Interviewer: The target is the DNA-binding transcriptional repressor MarR from Oceanospirillales: MENNLYFLLNTAQQTLFRQVDQQALQLVGVSAAQITALHHLQSMNGCMQADLGDALGLGKAATSGMVSRLEKNGLVKRLPSPTDGRGYKLMLTEDGEKAIVRSRPLLNQLNVILEDGFKESELVVIRRFMHTVVDKLTAE

The starting nanobody, numbered sequentially along its chain: DVQLVESGGGLVQPGGSLRLSCAASESISKILAMAWYRQGPGEQRELVAVIALSGSTYYADSVKGRFTISRDNAKNMVYLLMSNLRPEDTAVYYCNRGAEGPWGQGTQVTVSS

Structure prediction before any mutation:
């Protein structure tokens, strides 16, 4: 059980997000999950709300709640789809861009901590494992 | 509560060098990462460099190849060796253990022709 990769990965992810949440809330007023969403949206600006939810692995209700909180904080703007009523387009605001910049030092420091104590050859394998998990589980 | 006191700043000509020091009031041997930040006139504070317990480092693109961060856990010291200094390196430099405050007084570095 303790060496099983499923349980190791699940515990590592939950530990990581818990450690980040308190600093993220103090620094930008949002959770670690919401900072993750902002960074995804930086490359997906103008996407449909459902597309962001899919990228984050979130259901419709969880996506809507997270976007609503980001909008309430002035970081994201919902715009109606101009061609049909299939949902909302999402845009980063100026404050959303600033939140991304403000969160970057936290993420960079965390990454140094995560890589510390490993050789580059070991980090190559770790990165390959992480990419492989995503590729296997999203290829259906 | 670890107190961090920065020193070693000063006035230097372009192309010059300085070594900044950060003295900790308690042991840093279990602090996972130590960092230097800087804040220029009218600018936001920015991350300059990070060093982790086993020596892994990060440098901002603007200082790569010119600055070197180090830590001496036995002396509870963190250093920033700055070489080939430019006027745009002029700032108050801060040592910190995280991305957030509280911030100390810092040490002023002025690079002026």
């Amino acid at each position: 059980m303790e060496n099983n990769l499923y349980f190791l990965l699940n515990t590592a992810q939950q530990t990581l997000f818990r450690q980040v949440d308190q600093q993220a809330l103090q620094l930008v007023g949002v959770s670690a999950a919401q900072i993750t969403a902002l960074h995804h949206l930086q490359s997906m600006n103008g996407c449909m709300q459902a597309d962001l939810g899919d990228a984050l692995g979130l259901g419709k209700a969880a996506t809507s709640g997270m976007v609503s909180r980001l909008e309430k904080n002035g970081l994201v703007k919902r715009l109606p789809s101009p061609t049909d009523g299939r949902g909302y387009k999402l845009m980063l605001t100026e404050d959303g861009e600033k939140a991304i910049v403000r969160s970057r030092p936290l993420l960079n420091q965390l990454n140094v901590i995560l890589e510390d104590g490993f050789k580059e050859s070991e980090l190559v394998v770790i990165r390959r494992f992480m990419h492989t998990v995503v590729d296997k589980l999203t290829a259906e | 509560d670890v107190q961090l006191v920065e020193s070693g700043g000063g006035l230097v000509q372009p192309g010059g060098s300085l070594r900044l020091s950060c003295a900790a009031s308690e042991s840093i041997s279990k602090i996972l990462a130590m960092a230097w930040y800087r804040q220029g006139p009218g600018e936001q504070r920015e991350l300059v460099a990070v060093i982790a317990l086993s020596g892994s480092t990060y440098y901002a693109d603007s200082v790569k190849g010119r600055f070197t961060i180090s830590r001496d856990n036995a002396k509870n010291m963190v250093y920033l060796l700055m070489s080939n200094l430019r006027p745009e390196d002029t700032a108050v430099y801060y040592c910190n253990r995280g991305a957030e405050g509280p911030w100390g007084q810092g040490t002023q570095v002025t690079v002026s022709s």

Designer: All structures and binding effects here are computed, not measured.

Interviewer: What does A99L do in the nanobody's CDR3?

Designer: Predicted binding is about the same. Ala99 rests against the target's Pro105 and Leu106, whereas leucine meets Ile113, apparently trading one nonpolar contact for another. Alanine stays.

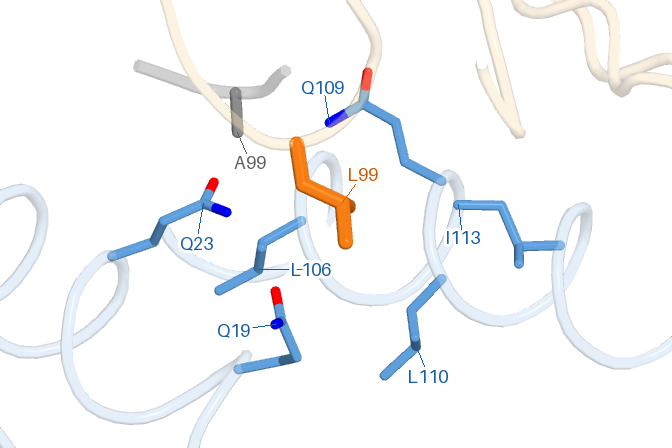
A99L near target Leu106 and Ile113, with the old binder overlaid on the new pose; old side chains are gray, new ones orange and target residues blue. Throughout, dashed lines are the polar contacts of just the one model drawn; only those that persist from model to model count as bonds in the text.

Interviewer: And Y58H, in CDR2?

Designer: This mutant is predicted to bind far worse. Tyr58 hydrogen-bonds to the target's Asn108 and lies against both it and Val112. Histidine yields no reliable pose, perhaps because its shorter ring cannot do both jobs.

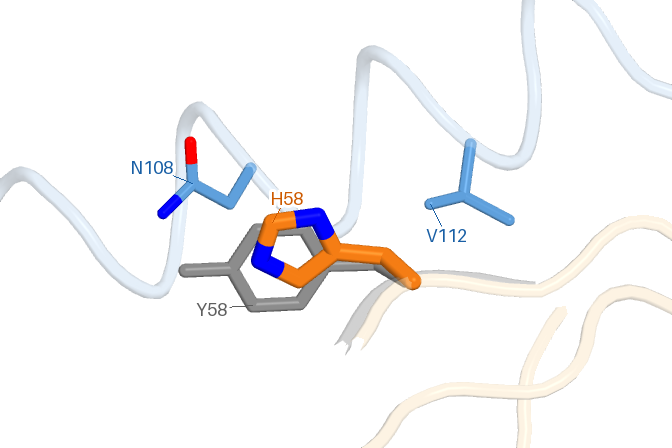
Y58H, overlaid on the earlier pose, beside target Asn108 and Val112.

Interviewer: What about G55K, S56H and A99S together?

Designer: Predicted binding hardly changes, though the nanobody sits differently. Gly55 and Ser56 lose their hydrogen bonds to the target's Asp116: Lys55 finds no steady partner, and His56 leans on Ile113. Ser99 only grazes target Leu27, Arg102 and Pro105. The new pose may compensate, but nothing is kept.

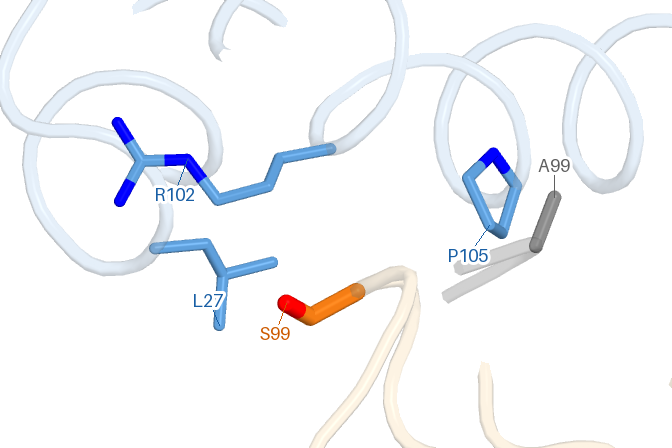
A99S near target Leu27, Arg102 and Pro105, with the old binder overlaid on the new pose.

Interviewer: How does L53S fare in CDR2?

Designer: It is predicted to bind worse. Leu53 hydrogen-bonds through its backbone to the target's Asp116, which serine scarcely reaches, and Ala99 loses contact with target Leu106. A larger side chain may help hold the loop in position.

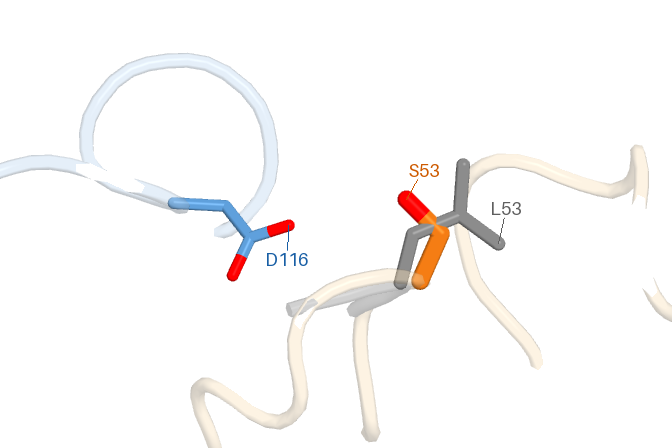
L53S beside target Asp116.

Interviewer: And next door, S54K?

Designer: That mutant is predicted to bind better and becomes the best design so far. Lysine gives up serine's side-chain hydrogen bond to the target's Asp116 but keeps the backbone one, and lies along Asp116 and Gly117. Its length and positive charge plausibly suit this acidic spot, even though Ala99 slips off target Leu106.

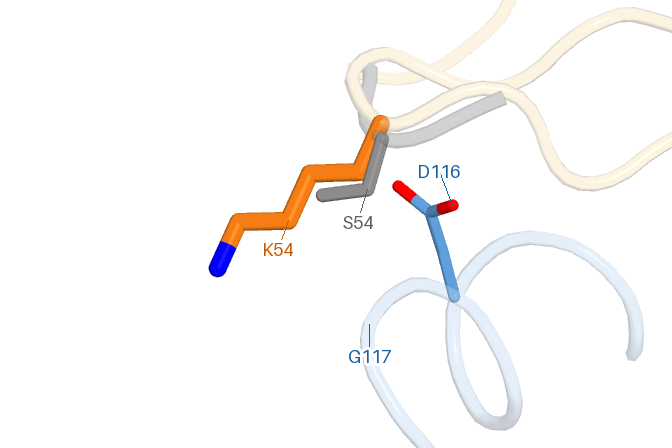
S54K with target Asp116 and Gly117.

Interviewer: What happens on adding A52G, A99L and E100L?

Designer: The nanobody is predicted to bind better again, so all three carry forward. In the Lys54 design, Ala99 and Glu100 only skim the target. Now Leu99 nestles against its Leu27, Pro105 and Leu106, and Leu100 against Gln23, Gln26 and Leu27. Gly52 loosens alanine's contact with target Val112 and Asp116. Covering more nonpolar surface may explain the gain, but no single substitution can take the credit.

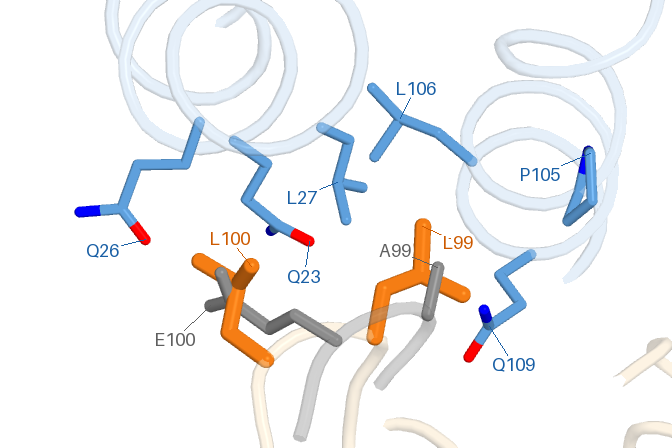
A99L and E100L among target Gln23, Gln26, Leu27, Pro105 and Leu106.

Interviewer: Back in CDR2, what does G55P do?

Designer: It is predicted to bind far worse. Gly55 makes a backbone hydrogen bond to the target's Asp116, while proline just brushes that residue. Proline has no amide hydrogen to donate and may also distort the turn.

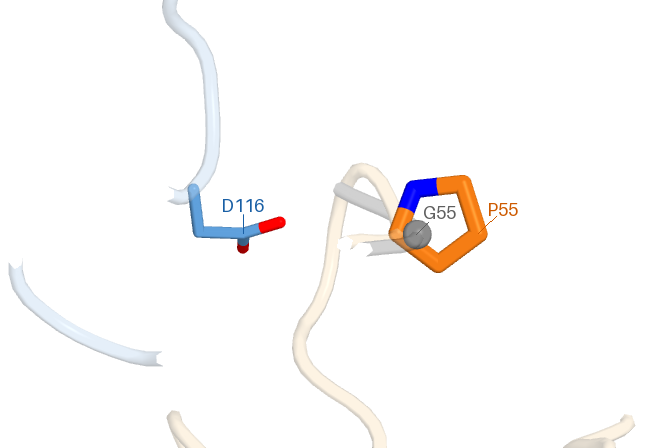
G55P beside target Asp116.

Interviewer: And G55F?

Designer: Predicted binding stays about level. Phenylalanine preserves the backbone bond to the target's Asp116 and adds no contact, suggesting that the main chain matters most here. Glycine remains.

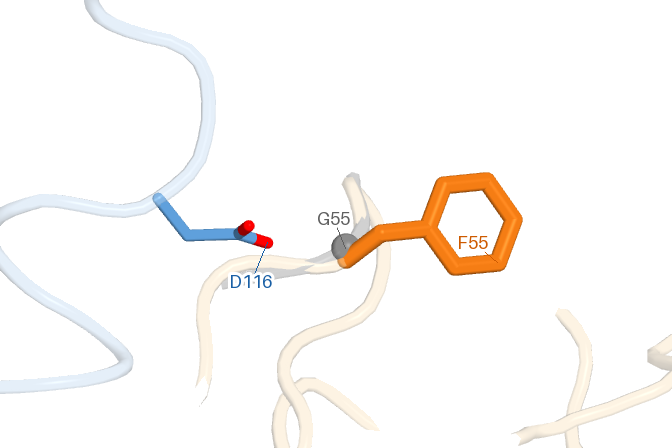
G55F beside target Asp116.

Interviewer: What comes of combining K54A, L99A and L100E?

Designer: The mutant is predicted to bind far worse, with no dependable pose. It removes the lysine lying along the target's Asp116 and Gly117, plus both leucines around target Leu27. Weakening two regions at once probably costs too much, though their shares cannot be separated.

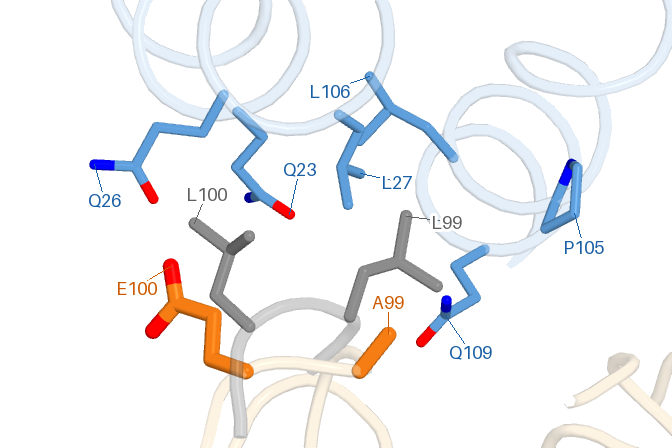
L99A and L100E, overlaid on the earlier pose, near target Gln23, Leu27, Pro105 and Leu106.

Interviewer: How about L53K?

Designer: There is no real change in predicted binding, so leucine stays. Unlike serine, lysine retains the backbone bond to the target's Asp116. This position seems to need some side-chain length more than a purely nonpolar group.

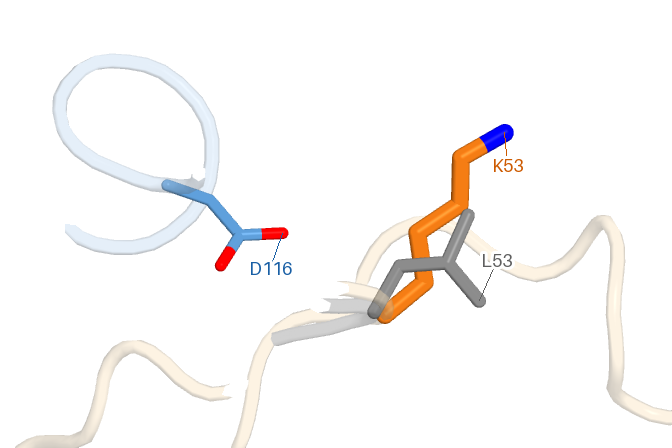
L53K beside target Asp116.

Interviewer: What does V50S do at the start of CDR2?

Designer: Serine is predicted to bind worse. Val50 fits against the target's Gln109 and Val112, and serine swaps that packing for a hydrogen bond to Gln109. The bond apparently does not repay the lost nonpolar contact.

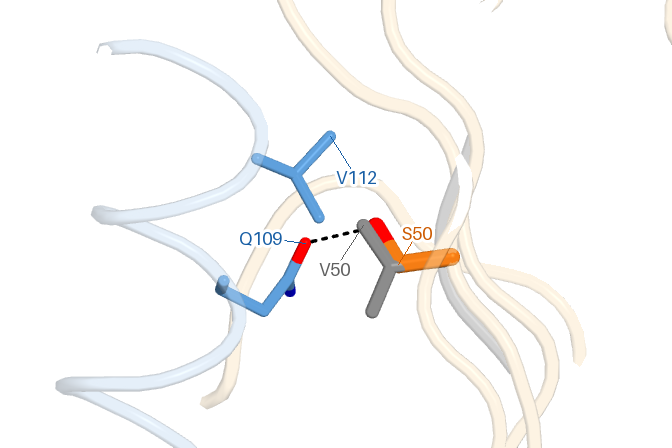
V50S with target Gln109 and Val112.

Interviewer: And I51N, G52F and S56E in one mutant?

Designer: It is predicted to bind far worse, and no convincing pose emerges. Ile51 and Gly52 sit lightly by the target's Val112, while Ser56 hydrogen-bonds to Asp116 through both backbone and side chain. Glutamate could repel that aspartate, and phenylalanine could crowd the interface, but neither effect is isolated.

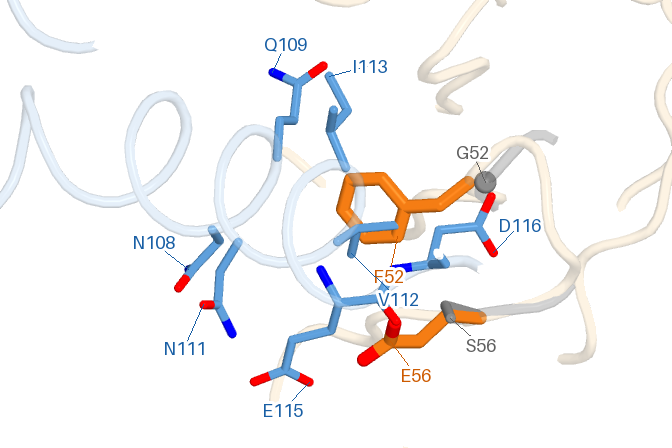
S56E and G52F, overlaid on the earlier pose, near target Val112, Ile113 and Asp116.

Interviewer: What about A35K in CDR1, with S56F and T57Y in CDR2?

Designer: This combination is predicted to bind far worse, without a trustworthy pose. Ala35 and Thr57 lightly touch the target's Gln109 and Val112, respectively, and phenylalanine lacks the hydroxyl that Ser56 offers Asp116. Three larger side chains may simply not fit.

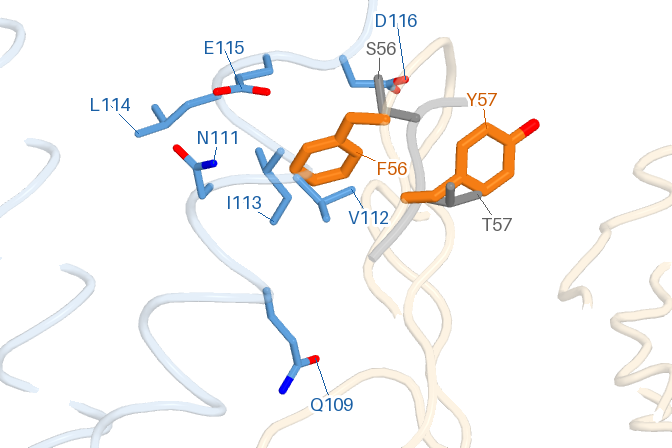
S56F and T57Y, overlaid on the earlier pose, near target Val112, Glu115 and Asp116.

Interviewer: How does Y58I compare?

Designer: Isoleucine is predicted to bind far worse. It contacts the target's Asn108 and Val112 but cannot make tyrosine's hydrogen bond to Asn108. CDR3 contacts change too: both leucines leave target Leu27, and Leu99 trades Pro105 for Leu110. Tyrosine may therefore steady the whole pose.

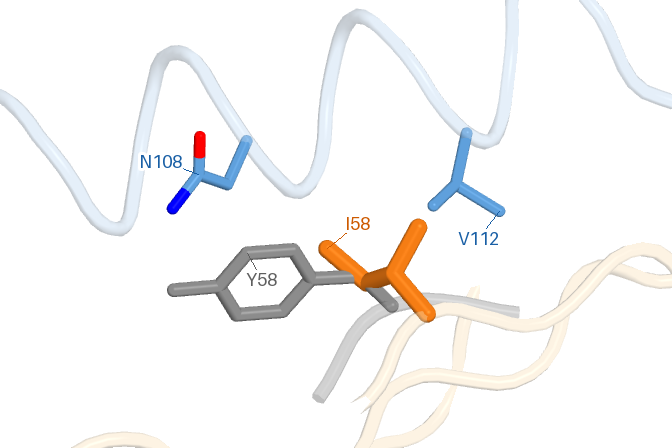
Y58I with target Asn108 and Val112.

Interviewer: And L99W?

Designer: Predicted binding is much the same, and leucine is retained. Tryptophan only grazes the target's Leu27 and Gln109, where leucine fits against Leu27, Pro105 and Leu106. The contacts do not explain why this costs so little.

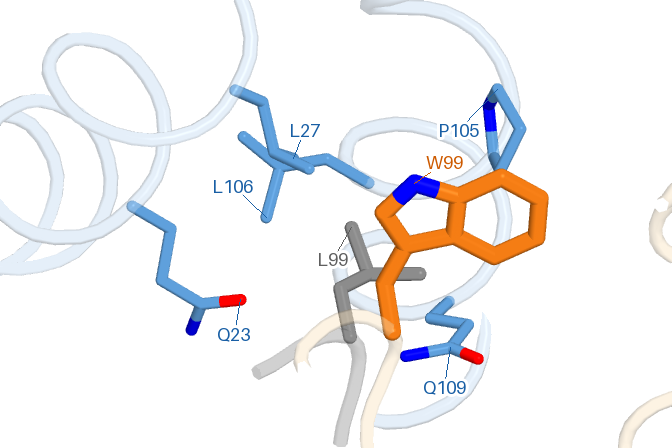
L99W near target Leu27, Pro105, Leu106 and Gln109.

Interviewer: What happens with Y58G?

Designer: The mutant is predicted to bind far worse. Both the hydrogen bond and the packing against the target's Asn108 disappear, leaving a faint touch on Val112. With the histidine and isoleucine results, this suggests a need for tyrosine's long ring and hydroxyl together.

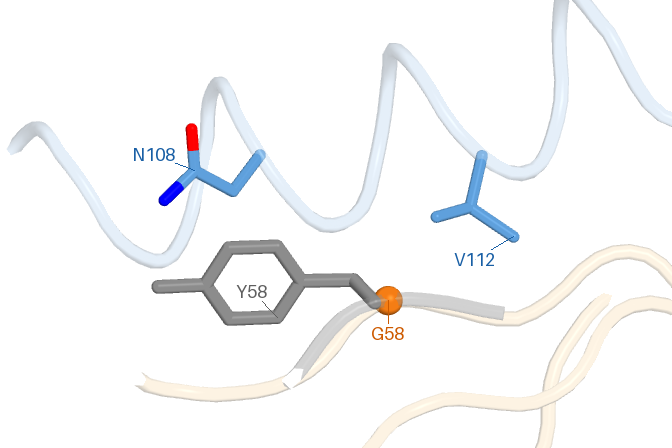
Y58G near target Asn108 and Val112.

Interviewer: And G52R?

Designer: It is predicted to bind far worse, with no credible pose. Gly52 lies just beside the target's Val112 and Asp116. Arginine's charge might suit the aspartate, but there is probably no room for its bulk.

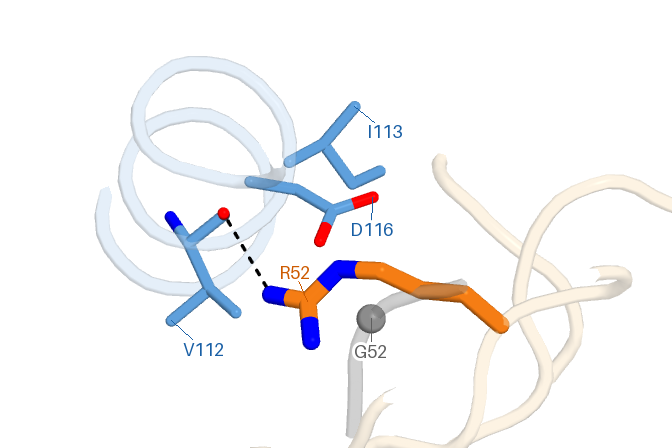
G52R, overlaid on the earlier pose, near target Val112, Ile113 and Asp116.

Interviewer: What do L32R in CDR1 and L53I and T57I in CDR2 do together?

Designer: They give a mutant predicted to bind worse. Each keeps its predecessor's contact with the target: Arg32 against Ile113, Ile53 bonded through its backbone to Asp116, and Ile57 skimming Val112. Leu100 does lose target Gln26, and arginine may suit a nonpolar partner poorly, but the cause is unclear.

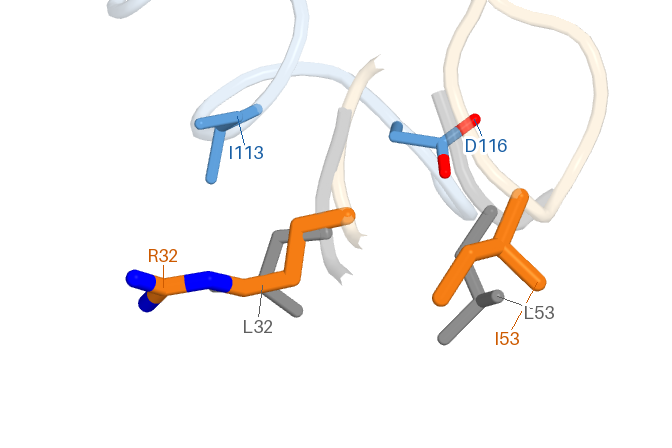
L32R and L53I with target Ile113 and Asp116.

Interviewer: Which design comes out best overall?

Designer: The one carrying A52G, S54K, A99L and E100L. It is predicted to bind far better than the start, with moderate confidence in the modelled interface.

Its sequence is: DVQLVESGGGLVQPGGSLRLSCAASESISKILAMAWYRQGPGEQRELVAVIGLKGSTYYADSVKGRFTISRDNAKNMVYLLMSNLRPEDTAVYYCNRGLLGPWGQGTQVTVSS

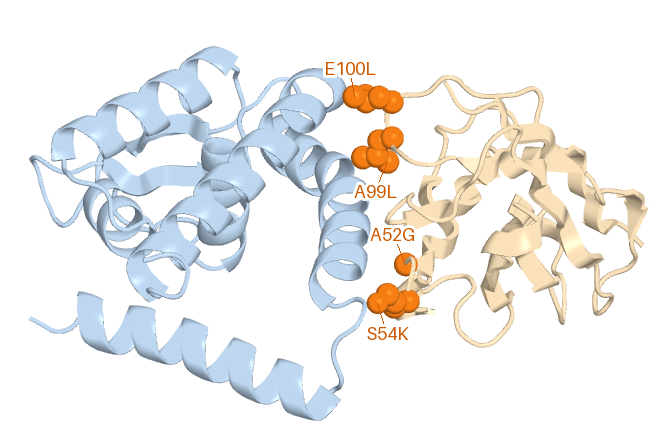
The final complex, with the target pale blue, the binder pale orange and side chains that differ from the start as orange spheres.

Interviewer: So what does this target want from a binder?

Designer: The predictions favor a CDR2 loop that surrounds the target's Asp116 with backbone hydrogen bonds from binder positions 53 to 56. That goes with leucine or lysine at 53, lysine at 54, serine at 56 and a small residue at 52.

Along the target's helix, they favor the binder's Tyr58 at Asn108 and nonpolar Val50 at Gln109 and Val112. The binder's Leu32 and Ala33 cover Ile113, while framework Tyr37 bonds to Gln109 and Leu47 meets Pro105, although none of those four is changed alone. In CDR3, the best design uses leucines at 99 and 100 around the target's Leu27, with 99 the evidently tolerant position.

The predictions argue against proline at binder position 55, bulk at 52, serine at 50 or 53, and replacing Tyr58.